# Tuning a minibinder against a DUF2170 domain-containing protein

The target was a DUF2170 domain-containing protein from Gammaproteobacteria.

Target sequence: MSALQNLMDQVINLKDDNRNGLDFEYQLIKGDVDVAEVVIKEREELPIFLTIADEQILCICYLWGEDEIRQSTRLEMMQAMLEINIPMPLSSFAKIGDKYVVFGAMSLNSSAIDVALELSMLSENALDAIEAMSQYLL

Starting binder sequence: SREIIKKITKDTYNFSLEKYEENLEKYEKSDGDGDEKEELLKKVKRYKKRTIMFSKIYKKAFENEN

Modelled complex:
Amino acid sequence: MSALQNLMDQVINLKDDNRNGLDFEYQLIKGDVDVAEVVIKEREELPIFLTIADEQILCICYLWGEDEIRQSTRLEMMQAMLEINIPMPLSSFAKIGDKYVVFGAMSLNSSAIDVALELSMLSENALDAIEAMSQYLL
Amino acid sequence: SREIIKKITKDTYNFSLEKYEENLEKYEKSDGDGDEKEELLKKVKRYKKRTIMFSKIYKKAFENEN
Repeated sequence: MSALQNLMDQVINLKDDNRNGLDFEYQLIKGDVDVAEVVIKEREELPIFLTIADEQILCICYLWGEDEIRQSTRLEMMQAMLEINIPMPLSSFAKIGDKYVVFGAMSLNSSAIDVALELSMLSENALDAIEAMSQYLL
Repeated sequence: SREIIKKITKDTYNFSLEKYEENLEKYEKSDGDGDEKEELLKKVKRYKKRTIMFSKIYKKAFENEN
């Protein structure tokens, strides 16, 4: 059983208080690297993709693409994202290709409880971003 | 680090495409049990959207390097 699978099994089996009252499910994506698609019950449209990389545990939530924003205010949106990166807890905005994301990065020594907190904050931050940035979206 | 993001994108694309095709086949073979057929359709739409999304990310981030 892979380290990723062991970690995710621990996360989904945490007691309610240790997973911030959220229900996690996951599927393994096999390939050149192991990836877990993490789904939070009631938030199935915002999956989180988690991997154990060489130097960190990385989790990514995809938000919207360049074709989904008002280009006339693109710079203002990007400025807001950079400014929010400081006060936004445990997550940061970034860009991968044409897609805006919110992501978290954790120590390889993170416990299942640490990972559950990161996932819950990442999901909450993703929901907050969609609401907060709605003026910039088509 | 950039290489890991490329691998993740490729793997999630392949997975999403496989799941799209799998759920489409189940949906087309379903005998019209309303709740089960509707749930399969939701999965078909979800994985189709993801397949398109990851394809676009891969093109924009990694194919323009050459």

All structures and binding outcomes described here were computed by a model, and none was measured.

## Step 1: F15Y/R50F/F54Y/K56R

The combination F15Y/R50F/F54Y/K56R was predicted to destabilize the complex severely. In the starting binder, F15 on helix 1 lay against target Q27 and I29. On helix 2, F54 met target F49 and Y62, while R50 and K56 formed salt bridges with target E37 and D67, respectively. The variant had no reliable binding pose, and no single swap could be blamed. The starting design remained the parent sequence, the best so far and the basis for the next step.

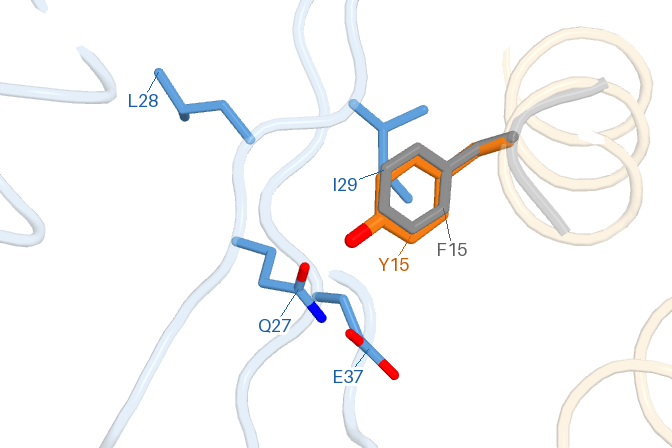
F15Y, overlaid on the earlier pose, with the old side chain in gray, the new one in orange, and target Q27, L28, I29 and E37 in blue. These views use one predicted model apiece and draw its polar contacts as dashes; some don't hold up in repeat predictions, and the text doesn't count them.

## Step 2: M53L

M53L was strongly disfavored by the calculation. Binder M53, on helix 2, had rested against target Y62 and K99, but the leucine variant could not be placed with confidence. Both residues are hydrophobic, so the site may have needed methionine's flexible, unbranched shape.

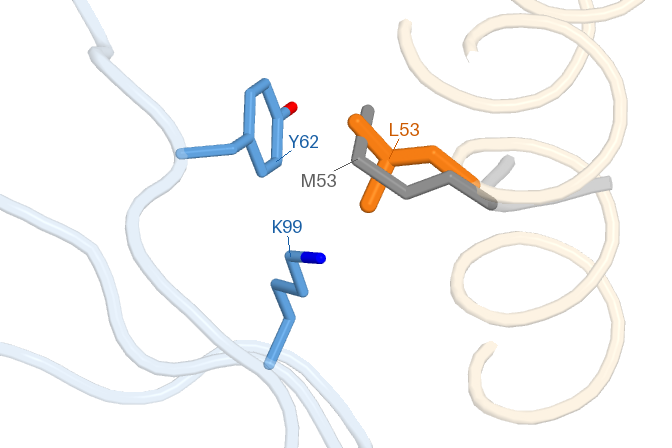
M53L, overlaid on the earlier pose, beside target Y62 and K99.

## Step 3: I57W

With I57W, predicted affinity fell steeply. Binder I57 had nestled among target Y62, I96 and K99, and no dependable pose emerged once it was replaced. A space suited to isoleucine probably could not accommodate tryptophan's broad rings.

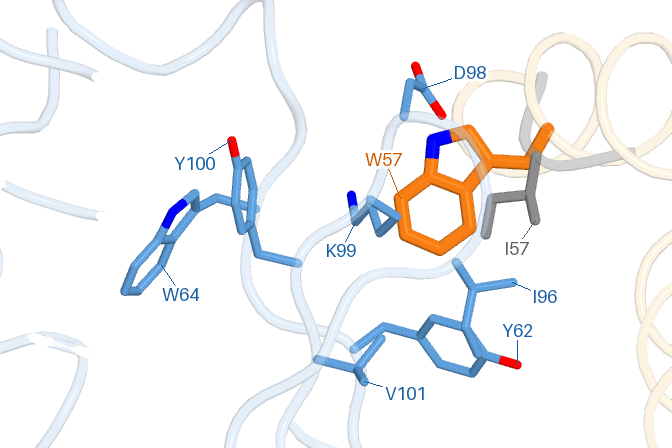
I57W, overlaid on the earlier pose, among target residues including Y62, W64, I96 and K99.

## Step 4: K56I

K56I came out far behind in the prediction. Binder K56 had paired with target D67, a salt bridge that uncharged isoleucine cannot make. The variant's placement was uncertain, but the missing charge pair was a plausible cause.

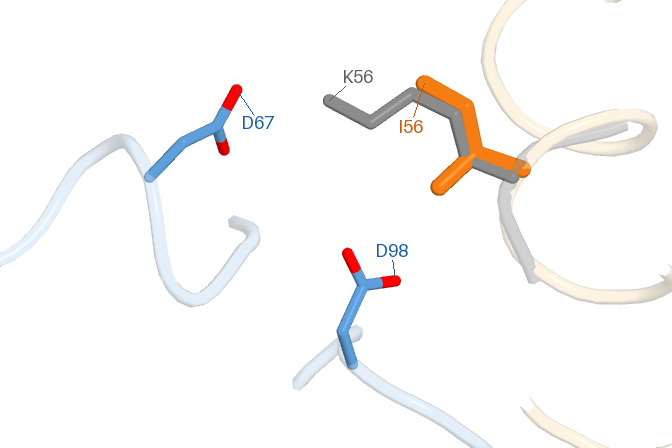
K56I near target D67 and D98.

## Step 5: I5V

The swap I5V was predicted to be damaging. On helix 1, binder I5 had touched target I96, whereas the valine variant lacked a trustworthy pose. Being one carbon smaller, valine may have fallen short of that hydrophobic partner.

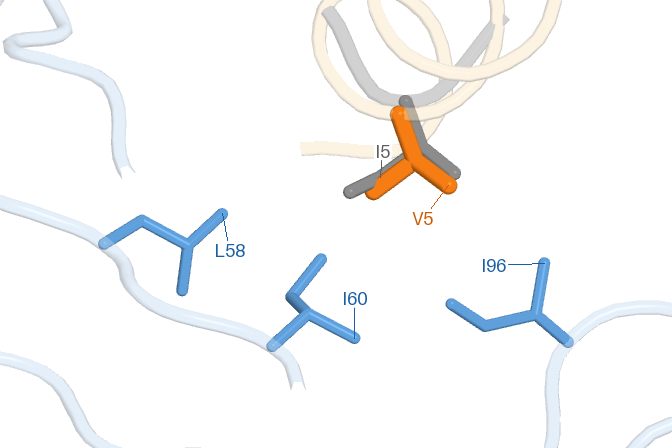
I5V with target L58, I60 and I96.

## Step 6: Y47N

The calculation heavily disfavored Y47N. Binder Y47 had reached from helix 2 to hydrogen-bond with target Q27. Asparagine can also form hydrogen bonds but was probably too short here, although no clear pose was available to confirm this.

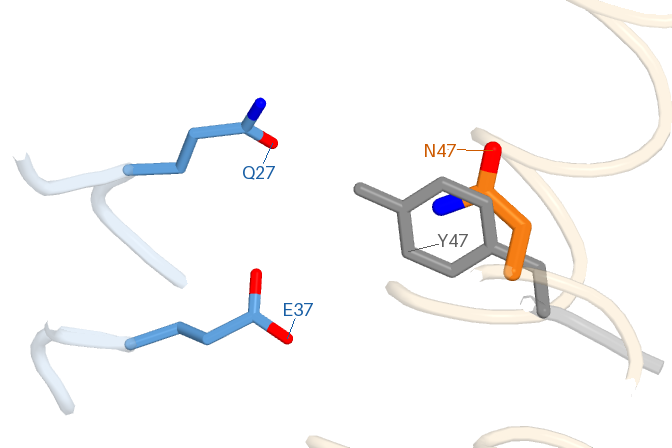
Y47N near target Q27 and E37.

## Step 7: F54G

F54G was predicted to destabilize the complex greatly. Binder F54 had formed an aromatic cluster with target F49 and Y62, and without it the binding arrangement was unresolved. Glycine removes the ring and tends to loosen helices, and either effect could have contributed.

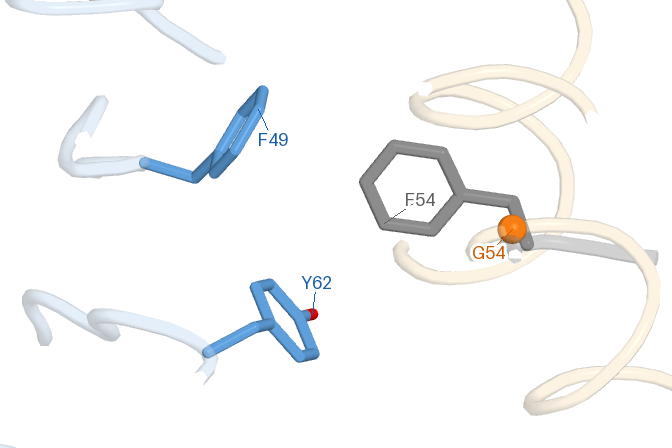
F54G, overlaid on the earlier pose, facing target F49 and Y62.

## Step 8: D11Y/F15L/R50H/I57H

Predicted affinity dropped sharply with D11Y/F15L/R50H/I57H. Binder D11 had hydrogen-bonded to the backbone of target loop residues D32 and V33. The other swaps replaced the binder's F15 ring, salt-bridging R50 and hydrophobic I57. With no convincing pose, their effects could not be separated. The parent sequence was still the starting design.

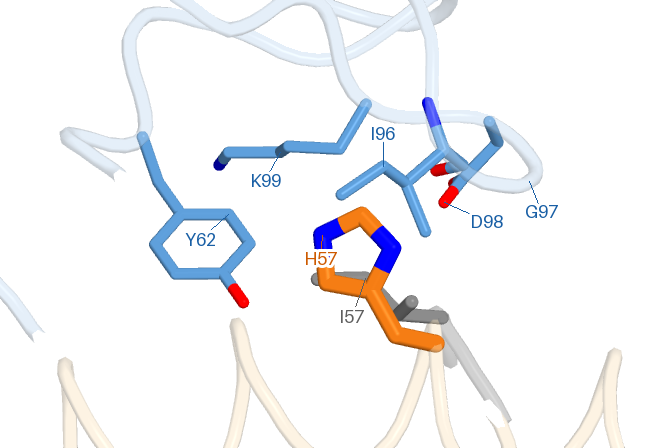
I57H, overlaid on the earlier pose, with target Y62, I96, G97, D98 and K99.

## Step 9: N23Y

N23Y came out ahead in the prediction. Neither asparagine nor tyrosine at this helix 1 position made lasting contact with the target, so the contacts did not explain the gain. N23Y entered the parent sequence.

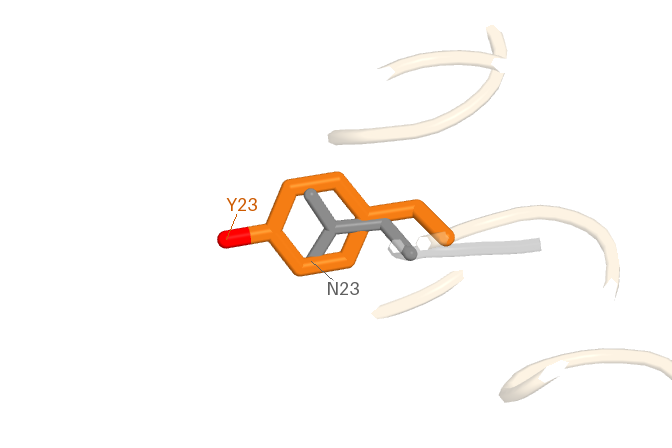
N23Y, with no target residue near enough to be drawn.

## Step 10: D11E

D11E was predicted to stabilize the complex substantially. Binder D11 had bonded to the backbone of target D32 and V33, but held its negative charge near that of D32. Glutamate kept the contact with target G31 and the bond to the D32 backbone, without the close approach of like charges. Its extra carbon probably eased the repulsion, outweighing the lost bond to V33. The swap was carried forward.

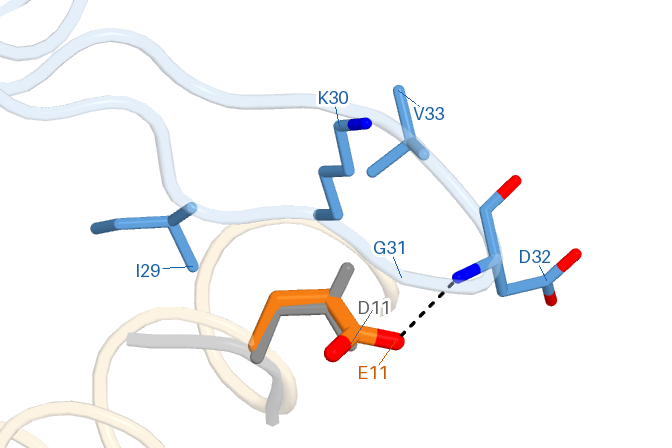
D11E beside target I29, K30, G31, D32 and V33.

## Step 11: T12V

T12V was predicted to be tolerated, with essentially no change. Binder V12 leaned on target F49 just as the similarly shaped threonine had, suggesting that the hydroxyl was dispensable. Elsewhere, binder R50 lost touch with target P47. The parent sequence kept T12.

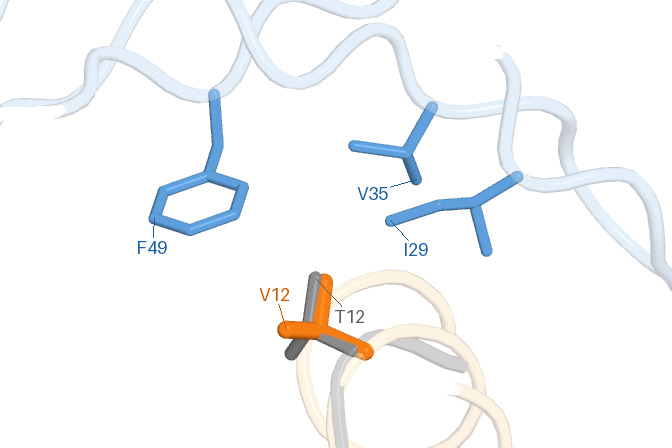
T12V with target I29, V35 and F49.

## Step 12: I5L/E11N/R50H/K60S

Predicted affinity rose with I5L/E11N/R50H/K60S. Binder L5 preserved the hydrophobic contact with target I96. Neutral N11 stayed against target G31, and its backbone hydrogen-bond partner became target V33 instead of D32. On helix 2, S60 lay against target G97 and D98 as lysine had, and this small polar residue added hydrogen bonds to the backbone and side chain of D98.

Binder H50 only grazed the target and gave up the salt bridge to target E37. Binder R46 took over that pairing and also bonded to the backbone of target E44, while binder T12 gained contact with target V35. No swap could be credited alone, and all four joined the parent sequence.

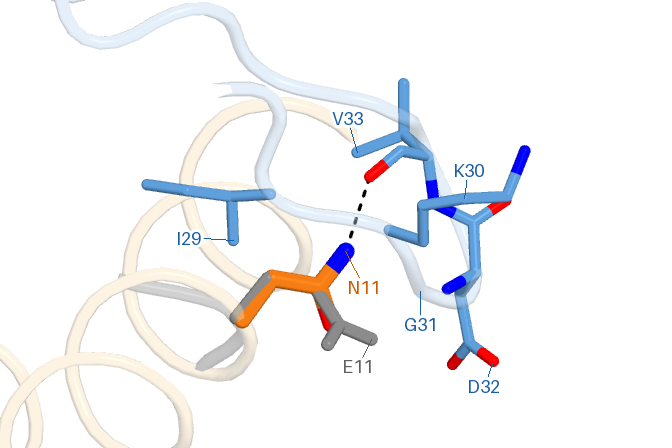
E11N beside target I29, K30, G31, D32 and V33.

## Step 13: N11Q

N11Q was disfavored by the calculation. The longer amide added contact with target V33 and a hydrogen bond to the backbone of target D32. However, binder T12 parted from target V35, and binder R46 lost its bond to target E44. The local gain may have cost a good fit elsewhere, and N11 stayed.

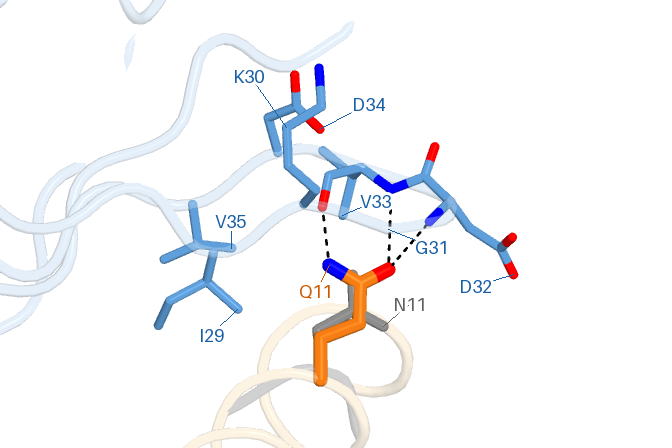
N11Q along target residues I29 through V35.

## Step 14: F54R

F54R was predicted to be highly damaging. It replaced the binder ring lying against target F49 and Y62 with a charged side chain, leaving no credible pose. Together with F54G, this suggested that the patch needed a large nonpolar partner. F54 was retained.

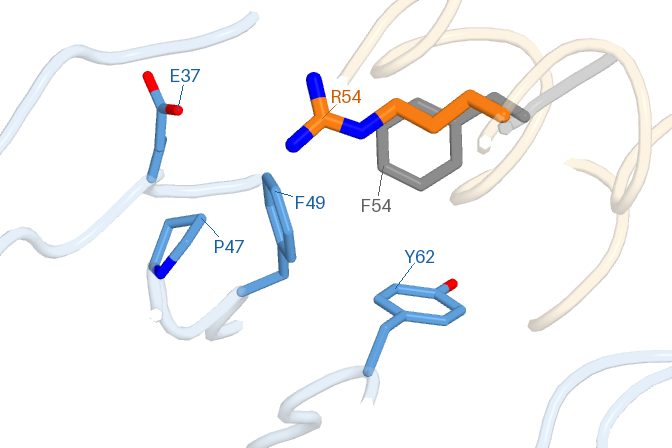
F54R with target E37, P47, F49 and Y62.

## Step 15: I4T/N11Q/T12I/A61G

I4T/N11Q/T12I/A61G came out about level in the prediction. The smaller T4 nearly lost the contacts that binder I4 had made with target V33 and A53, and G61 gave up alanine's contact with target I96. Binder Q11 again bonded to the backbone of target D32 and V33, while I12 kept threonine's partners, target V35 and F49.

Elsewhere, binder F62 reached target I96, binder I8 traded target T51 for V33, and binder K7 left target D32 and V33. Gains and losses may have cancelled, and the parent sequence was unchanged.

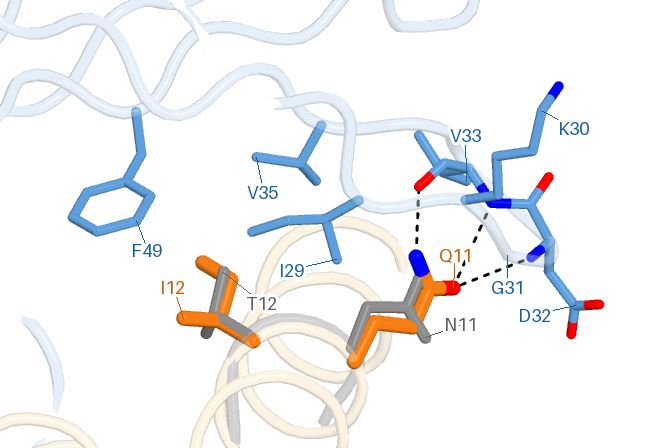
N11Q/T12I with target residues including G31, D32, V33, V35 and F49.

## Step 16: I57L

With I57L, the design fell far behind in the prediction. Leucine still touched target Y62, I96 and K99, and the only contact lost was between binder A61 and target I96, which hardly explained so large a drop. As with I57W, the site seemed sensitive to side-chain shape. The swap was discarded.

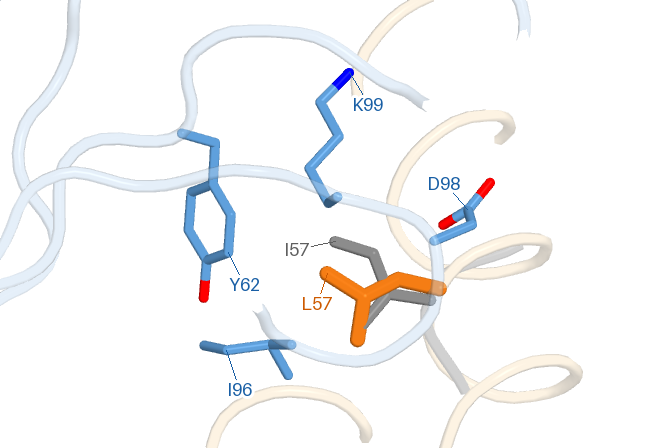
I57L among target Y62, I96, D98 and K99.

## The best design and what the predictions favored

The best design came from step 12. It carried I5L/D11N/N23Y/R50H/K60S relative to the starting binder and came out far ahead of it in the prediction.

Final binder sequence: SREILKKITKNTYNFSLEKYEEYLEKYEKSDGDGDEKEELLKKVKRYKKHTIMFSKIYKSAFENEN

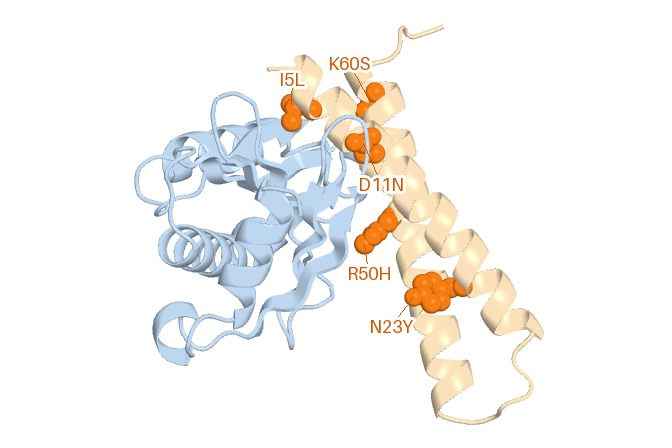
The whole final complex, with the target in pale blue, the binder in pale orange and side chains that differ from the start as orange spheres.

The predictions favored a closely fitted hydrophobic face on binder helix 2, with methionine at 53, phenylalanine at 54 and isoleucine at 57 covering target F49, Y62, I96 and K99. On helix 1, I4, I8 and F15 extended the nonpolar contact. Binder position 5 reached target I96 with isoleucine or leucine, and position 12 accepted threonine or valine against target F49.

Around that core, the predictions favored a positive charge at binder 56 for target D67 and a long hydrogen-bonding tyrosine at 47 for target Q27. The best design also paired binder R46 with target E37 and S60 with target D98, though neither was tested alone. At binder position 11, glutamate or asparagine suited the target's G31 to V33 loop, bonding to its backbone without crowding D32 with like charge. Binder Y23 was favored for reasons the interface did not reveal.

The calculations argued against aspartate at binder 11 and against glutamine there as a lone swap. They also disfavored shortening the side chain at 5 or 47, removing the charge at 56, losing the ring at 54 and adding bulk at 57. At 53 and 57, even a seemingly conservative leucine was predicted to be very costly.